Nanobody substitutions against the sulfurtransferase TusA

An aspartate on a loop of TusA marks this site, flanked by arginines and a patch of hydrophobic side chains. All structures and outcomes here come from modelling, and real binding may differ.

Target sequence: MKKIFEKKRNILDLRGLYCPDVVSSLRKTMRNIKNGDIILVISDDISIKQDIQYFCNFMGHNILDYHDKYIPFRYLLKRGSSTIT

Starting nanobody: QVQLVESGGGLVQAGGSLRLSCAASGFTISTYSMYWYRQAPGKEREWVAAIHPRDDSTRYADSVKGRFTISRDNAKNTVYLQMNSLKPEDTAVYYCNVLIIGSDNYLEDYWGQGTQVTVSA

Computed backbone of the complex, before any changes:
């Protein structure tokens, strides 16, 4: 048994959701946090890796870390300052 | 305190069946996704099955689809893995897992101690 404690942060738990609801929820959440804020995204959707990569590249966010070998997939993201219209 | 205790492992011949149990305490299983993993000697731990809280939808690794079934009994706070048509490559220690988001947004990743499944040819 292993317990992992992390400091308080934004968490977006998308388990049970699939595309397009995953991307919609991610976009809404990222709009509502501050530039430089860190968010942990949790999902069981097999396509989330590609979606997060495209989203972060397009919006200028950073993927700081990830665990994507087996579910639940976890992505640690940092909100970027740039805005792409 | 959160605990997960797996049981039901054992020795079985190929083609046989076993039912694993994961008794949970310290949290309510109906509110979280629950997972089974397994680890064979000398290999990385691999995901086997998941069950989700909202619609009890289930997901399986390709290697076990059609043979294994995850389920839960909320009254007993217990998750099950029914393993049918067992193969020697299913030999592994099987682990129950939950990722809990605490009230202060701490992530808590809990694992049981595991139960050995051995499938002989």
């Amino acid at each position: 048994m292993k317990k992992i404690f992390e400091k308080k942060r934004n968490i977006l738990d998308l388990r049970g959701l699939y595309c397009p609801d995953v991307v919609s929820s991610l976009r809404k959440t990222m709009r509502n946090i501050k530039n430089g804020d860190i968010i942990l995204v949790i999902s069981d959707d097999i396509s989330i890796k590609q979606d997060i990569q495209y989203f972060c590249n397009f919006m200028g966010h950073n993927i700081l870390d990830y665990h994507d070998k087996y579910i639940p997939f976890r992505y640690l993201l940092k909100r970027g300052s740039s805005t792409i219209t | 305190q959160v605990q997960l205790v797996e049981s039901g492992g054992g020795l079985v011949q190929a083609g046989g069946s076993l039912r694993l149990s994961c008794a949970a305490s310290g949290f309510t299983i109906s509110t979280y996704s629950m997972y089974w993993y397994r680890q064979a000697p000398g290999k990385e731990r691999e995901w086997v099955a998941a069950i989700h809280p909202r619609d009890d939808s289930t997901r399986y690794a390709d290697s076990v689809k059609g043979r294994f079934t995850i389920s839960r009994d909320n009254a007993k706070n217990t998750v099950y893995l029914q393993m049918n048509s067992l193969k020697p490559e299913d030999t592994a220690v099987y682990y129950c897992n939950v990722l809990i988001i605490g009230s202060d947004n701490y992530l808590e990743d809990y694992w049981g101690q595991g139960t050995q499944v051995t499938v002989s040819a």

Numbering is sequential along each chain, without an antibody scheme. That aspartate is target D44, initially hydrogen bonded by binder Y35, H52 and R59. Every substitution is in the binder, and each variant is built on and compared with the running best, at first the starting nanobody.

What does Y32D/S103D/L107E, spanning CDR1 and CDR3, do?

Prediction: It outperforms the start in silico and becomes the running best. L107 lay against target E6, I11 and L40; in a shifted pose, E107 forms a salt bridge with target R9. The new aspartates only graze TusA. Charge pairing plausibly helps, though no substitution is isolated.

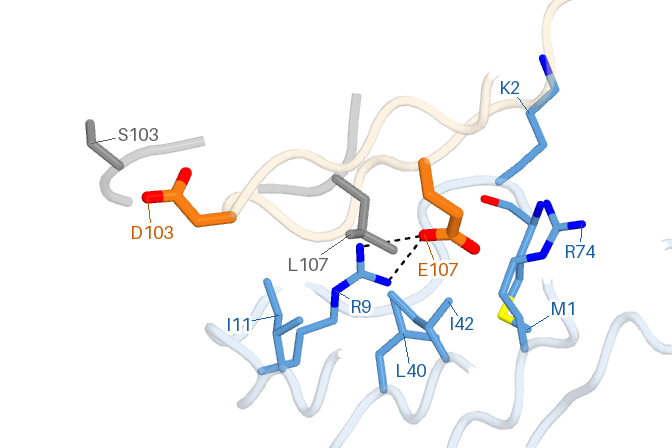
L107E and S103D near target R9, I11 and L40, with old side chains gray, new ones orange and target residues blue. These views use one predicted model apiece and draw its polar contacts as dashes; the description keeps to bonds found in a majority of the models.

How does L99V/N105V in CDR3 fare?

Prediction: Binding is expected to weaken. The shorter V99 keeps target P72 and gains a backbone hydrogen bond to R15, but loses R74. V105 gives up packing on target R9, and binder E107 loses its salt bridge. Either substitution could be responsible.

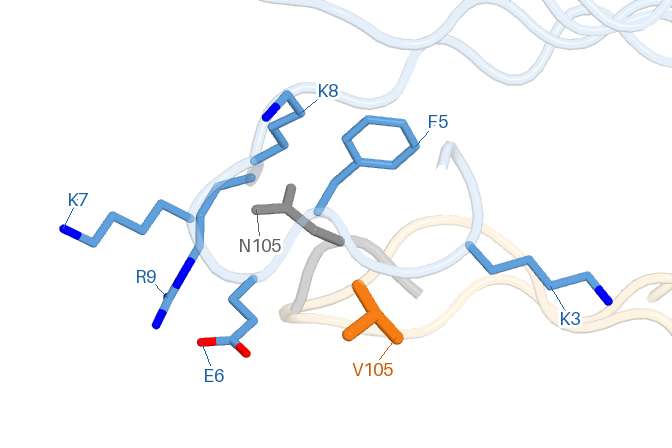
N105V near target K3 and R9.

What about S33R/L99F, in CDR1 and CDR3?

Prediction: The modelled complex is greatly destabilized, with no reliable pose. S33 rested against target R15, and L99 against P72 and R74. Arginine may repel R15, or phenylalanine may crowd its neighbors.

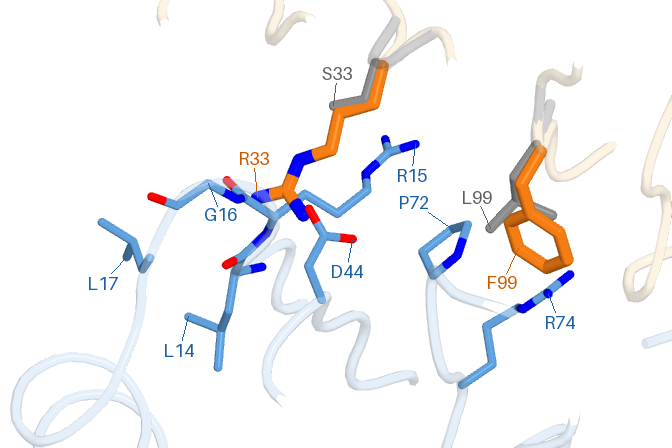
L99F and S33R laid onto the earlier pose, near target R15, P72 and R74.

What follows from D103E/E107L in CDR3?

Prediction: This variant underperforms in silico. Position 103 loses its faint contact with TusA. L107 packs against target L40, I42 and R74 but cannot pair with R9, suggesting that hydrophobic contact does not make up for the charge.

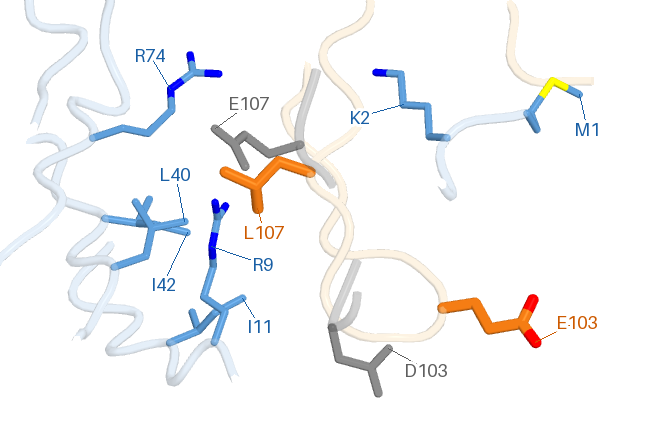
E107L and D103E near target R9, L40, I42 and R74.

How does S33H in CDR1 compare?

Prediction: It is predicted to weaken binding. Histidine touches target R15 as serine did, but binder H52 loses that contact, and binder R59 its hydrogen bond to target Y18. The larger ring may displace its neighbors.

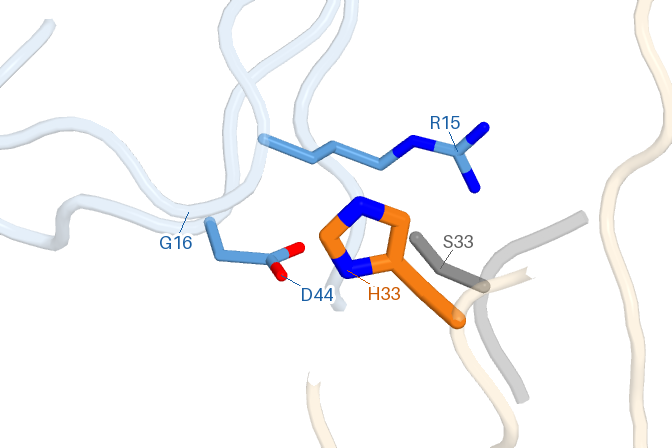
S33H near target R15, G16 and D44.

What does E108D in CDR3 do?

Prediction: It stabilizes the modelled complex and is carried forward. Neither side chain contacts TusA steadily, so the effect is probably indirect. Binder D104 gains a salt bridge with target K3, and binder N105 replaces Y106 in hydrogen bonding to the target R9 backbone.

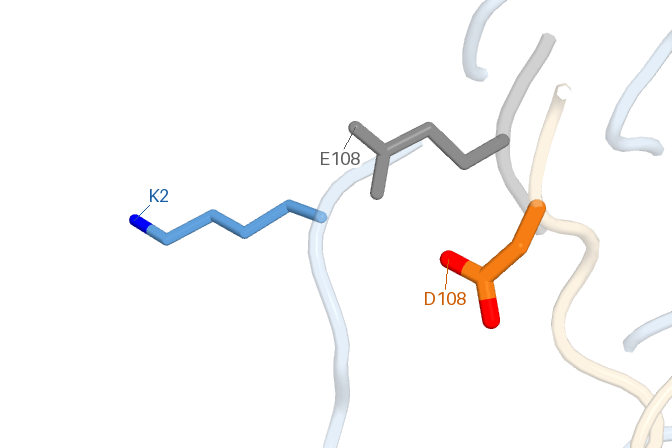
E108D near target K2.

What happens with H52Y in CDR2?

Prediction: Computed binding is about unchanged, and the running best keeps histidine. Both rings lie against target R15 and G16 and hydrogen bond to D44. Tyrosine adds packing on D44, without evident benefit.

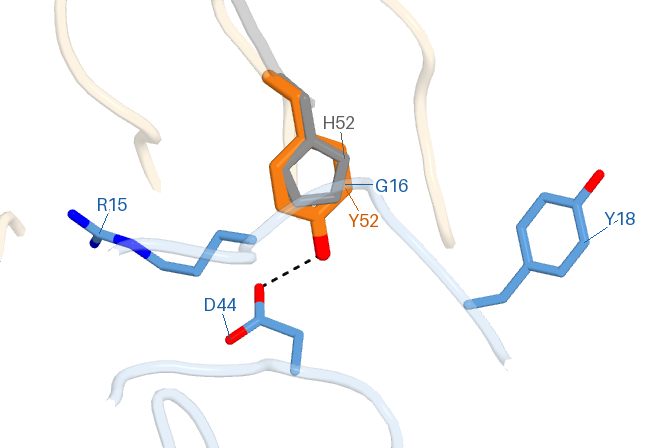
H52Y near target R15, G16 and D44.

And with Y35F in CDR1?

Prediction: Binding is predicted to weaken sharply, and no dependable pose emerges. Y35 hydrogen bonded to target D44 and packed against I71 and P72. Phenylalanine lacks only the hydroxyl, so that bond probably anchors the interface.

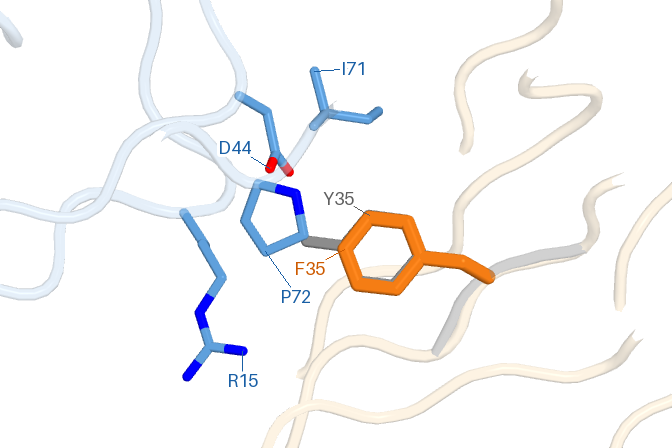
Y35F laid onto the earlier pose, near target D44, I71 and P72.

How does N105D/E107L in CDR3 fare?

Prediction: It underperforms by a wide margin in silico. The pose moves, and both positions let go of target R9: D105 loses the backbone hydrogen bond, and L107 the salt bridge, though it still touches L40 and R74. The losses may compound.

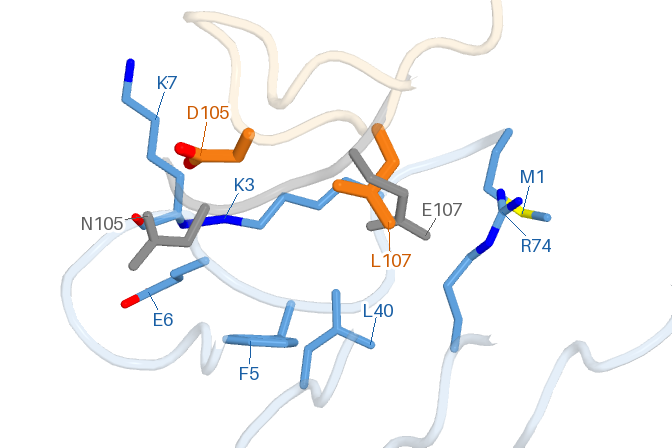
E107L and N105D near target K3, E6, L40 and R74.

What does Y35F/L99P, in CDR1 and CDR3, do?

Prediction: It strongly destabilizes the modelled complex, leaving the pose uncertain. L99 packed against target I42, P72 and R74, and its backbone hydrogen bonded to R15. Proline lacks a backbone NH, but Y35F alone could account for the result.

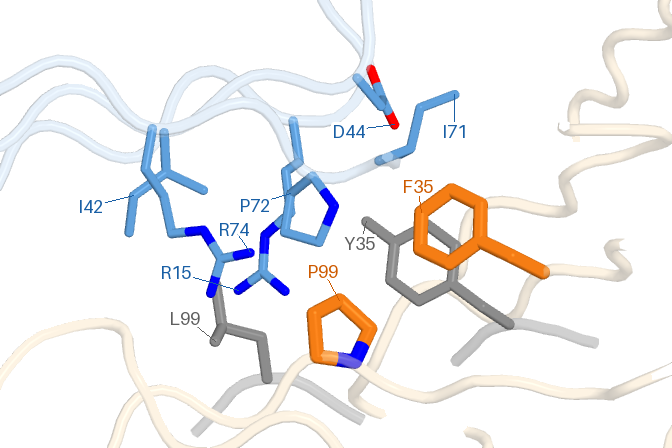
L99P and Y35F near target R15, I42, D44 and P72.

What about Y106A in CDR3?

Prediction: Weaker binding is expected. The tyrosine lay against target K3 and R9, whereas alanine makes no lasting contact. A broad ring probably suits those long side chains.

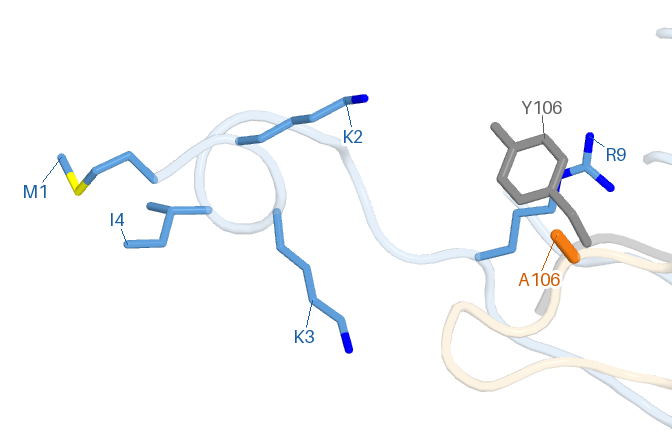
Y106A near target K3 and R9.

How does T31K/H52F/N105D, touching every CDR, compare?

Prediction: It falls far behind the running best in silico. Position 31 stays clear of TusA. F52 and D105 keep their packing but lose hydrogen bonds to target D44 and the R9 backbone, respectively. Either loss may contribute.

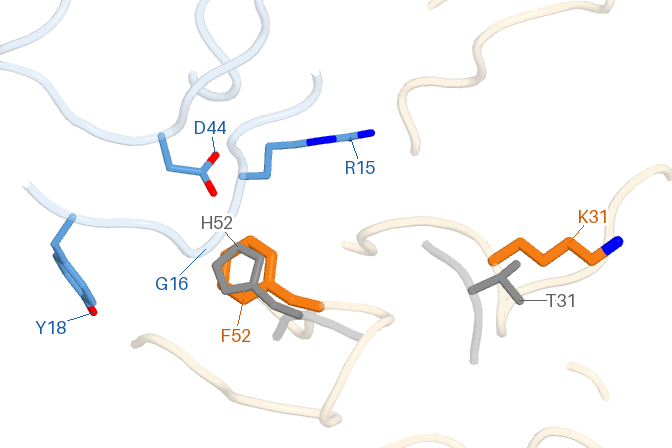
H52F and T31K near target R15, G16 and D44.

What follows from H52Y/G102D, in CDR2 and CDR3?

Prediction: It is predicted to strengthen binding and becomes the running best. Y52 retains the hydrogen bond to target D44, while binder Y35 gains one to target R15, and binder R59 one to the D44 backbone. Since H52Y alone was neutral, G102D or the pairing seems responsible. Position 102 has no regular contact before or after, so the mechanism is unclear.

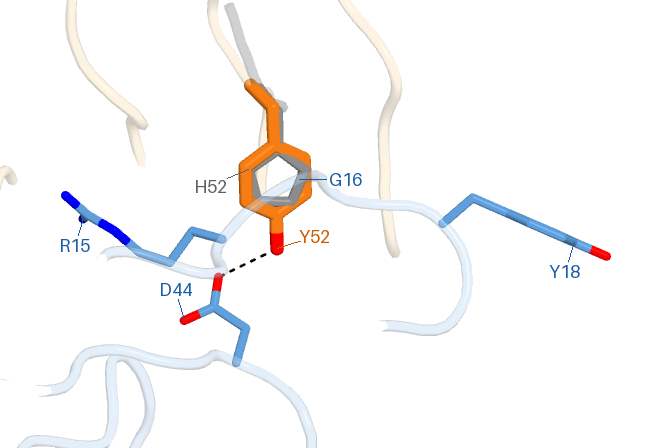
H52Y near target R15, G16, Y18 and D44.

What does N105D in CDR3 do alone?

Prediction: It destabilizes the modelled complex. D105 still touches target I11 but loses R9, and binder D104 also loses its backbone hydrogen bond to R9. Asparagine's amide can donate to a backbone carbonyl and aspartate cannot, a likely explanation.

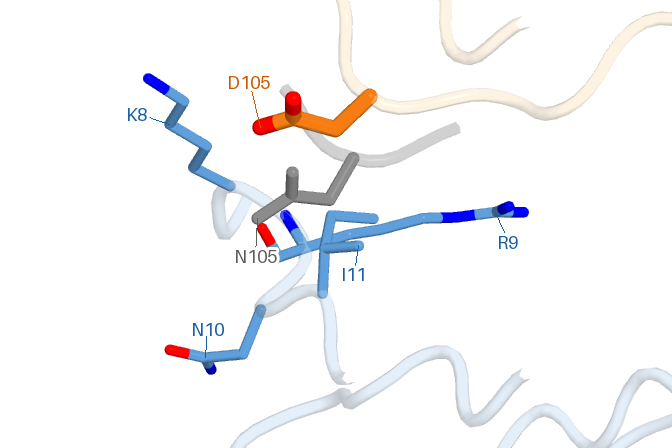
N105D near target K8, R9 and I11.

What happens with D104P/N105D in CDR3?

Prediction: Much weaker binding is expected. The pose shifts, and both residues merely brush TusA, having lost their hydrogen bonds to the target R9 backbone. The drop exceeds that of N105D alone, perhaps because proline disrupts the backbone pairing.

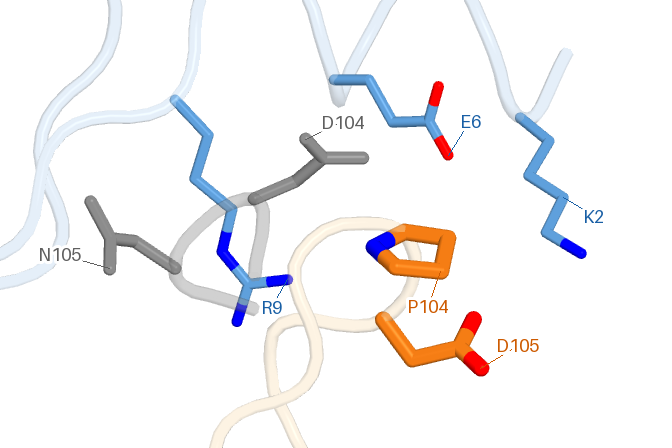
N105D and D104P, with the old binder laid onto the new pose, near target K2, E6 and R9.

How does S33T/I101F, in CDR1 and CDR3, fare?

Prediction: It underperforms in silico. T33 has less contact with target R15 than serine had. F101 adds target L40 to isoleucine's I11 and I42, but binder L99 loses I42, and binder D109 its salt bridge with target R74. Extra bulk at either position may be the cause.

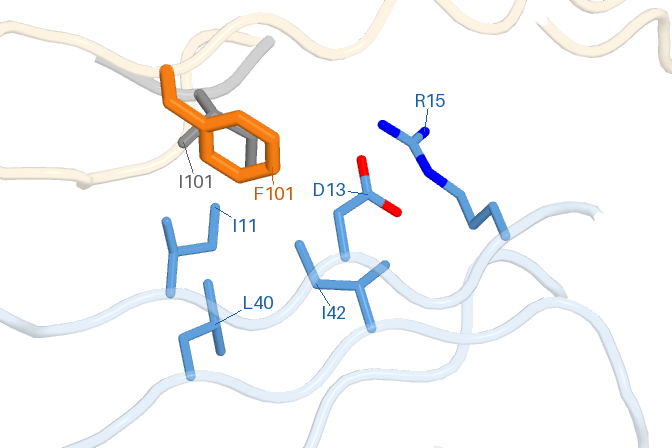
I101F near target I11, L40 and I42.

The overall best carries Y32D/H52Y/G102D/S103D/L107E/E108D. It far outperforms the start in silico, with moderate confidence in the modelled interface.

Final nanobody: QVQLVESGGGLVQAGGSLRLSCAASGFTISTDSMYWYRQAPGKEREWVAAIYPRDDSTRYADSVKGRFTISRDNAKNTVYLQMNSLKPEDTAVYYCNVLIIDDDNYEDDYWGQGTQVTVSA

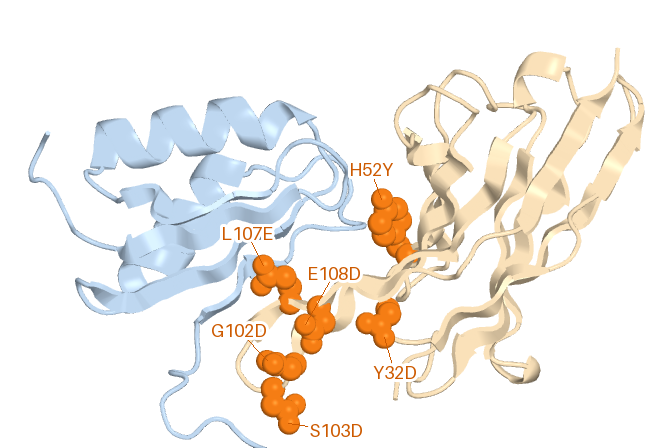
The final complex, with the target pale blue, the binder pale orange and changed side chains as orange spheres.

The predictions favor hydrogen bond donors around target D44: above all tyrosine at binder position 35, with tyrosine or histidine at 52, supported by the untested R59. Along target R9 they favor asparagine at 105, a ring at 106, glutamate at 107 and no proline at 104. Aspartates at 102 and 108 appear helpful without direct contact.

Binder L99 and I101 cover the hydrophobic patch of target I11, I42 and P72, although their replacements were tested only in combination. The predictions argue against enlarging binder S33 beside target R15, and against trading hydrogen bonds to target D44 or the R9 backbone for packing alone.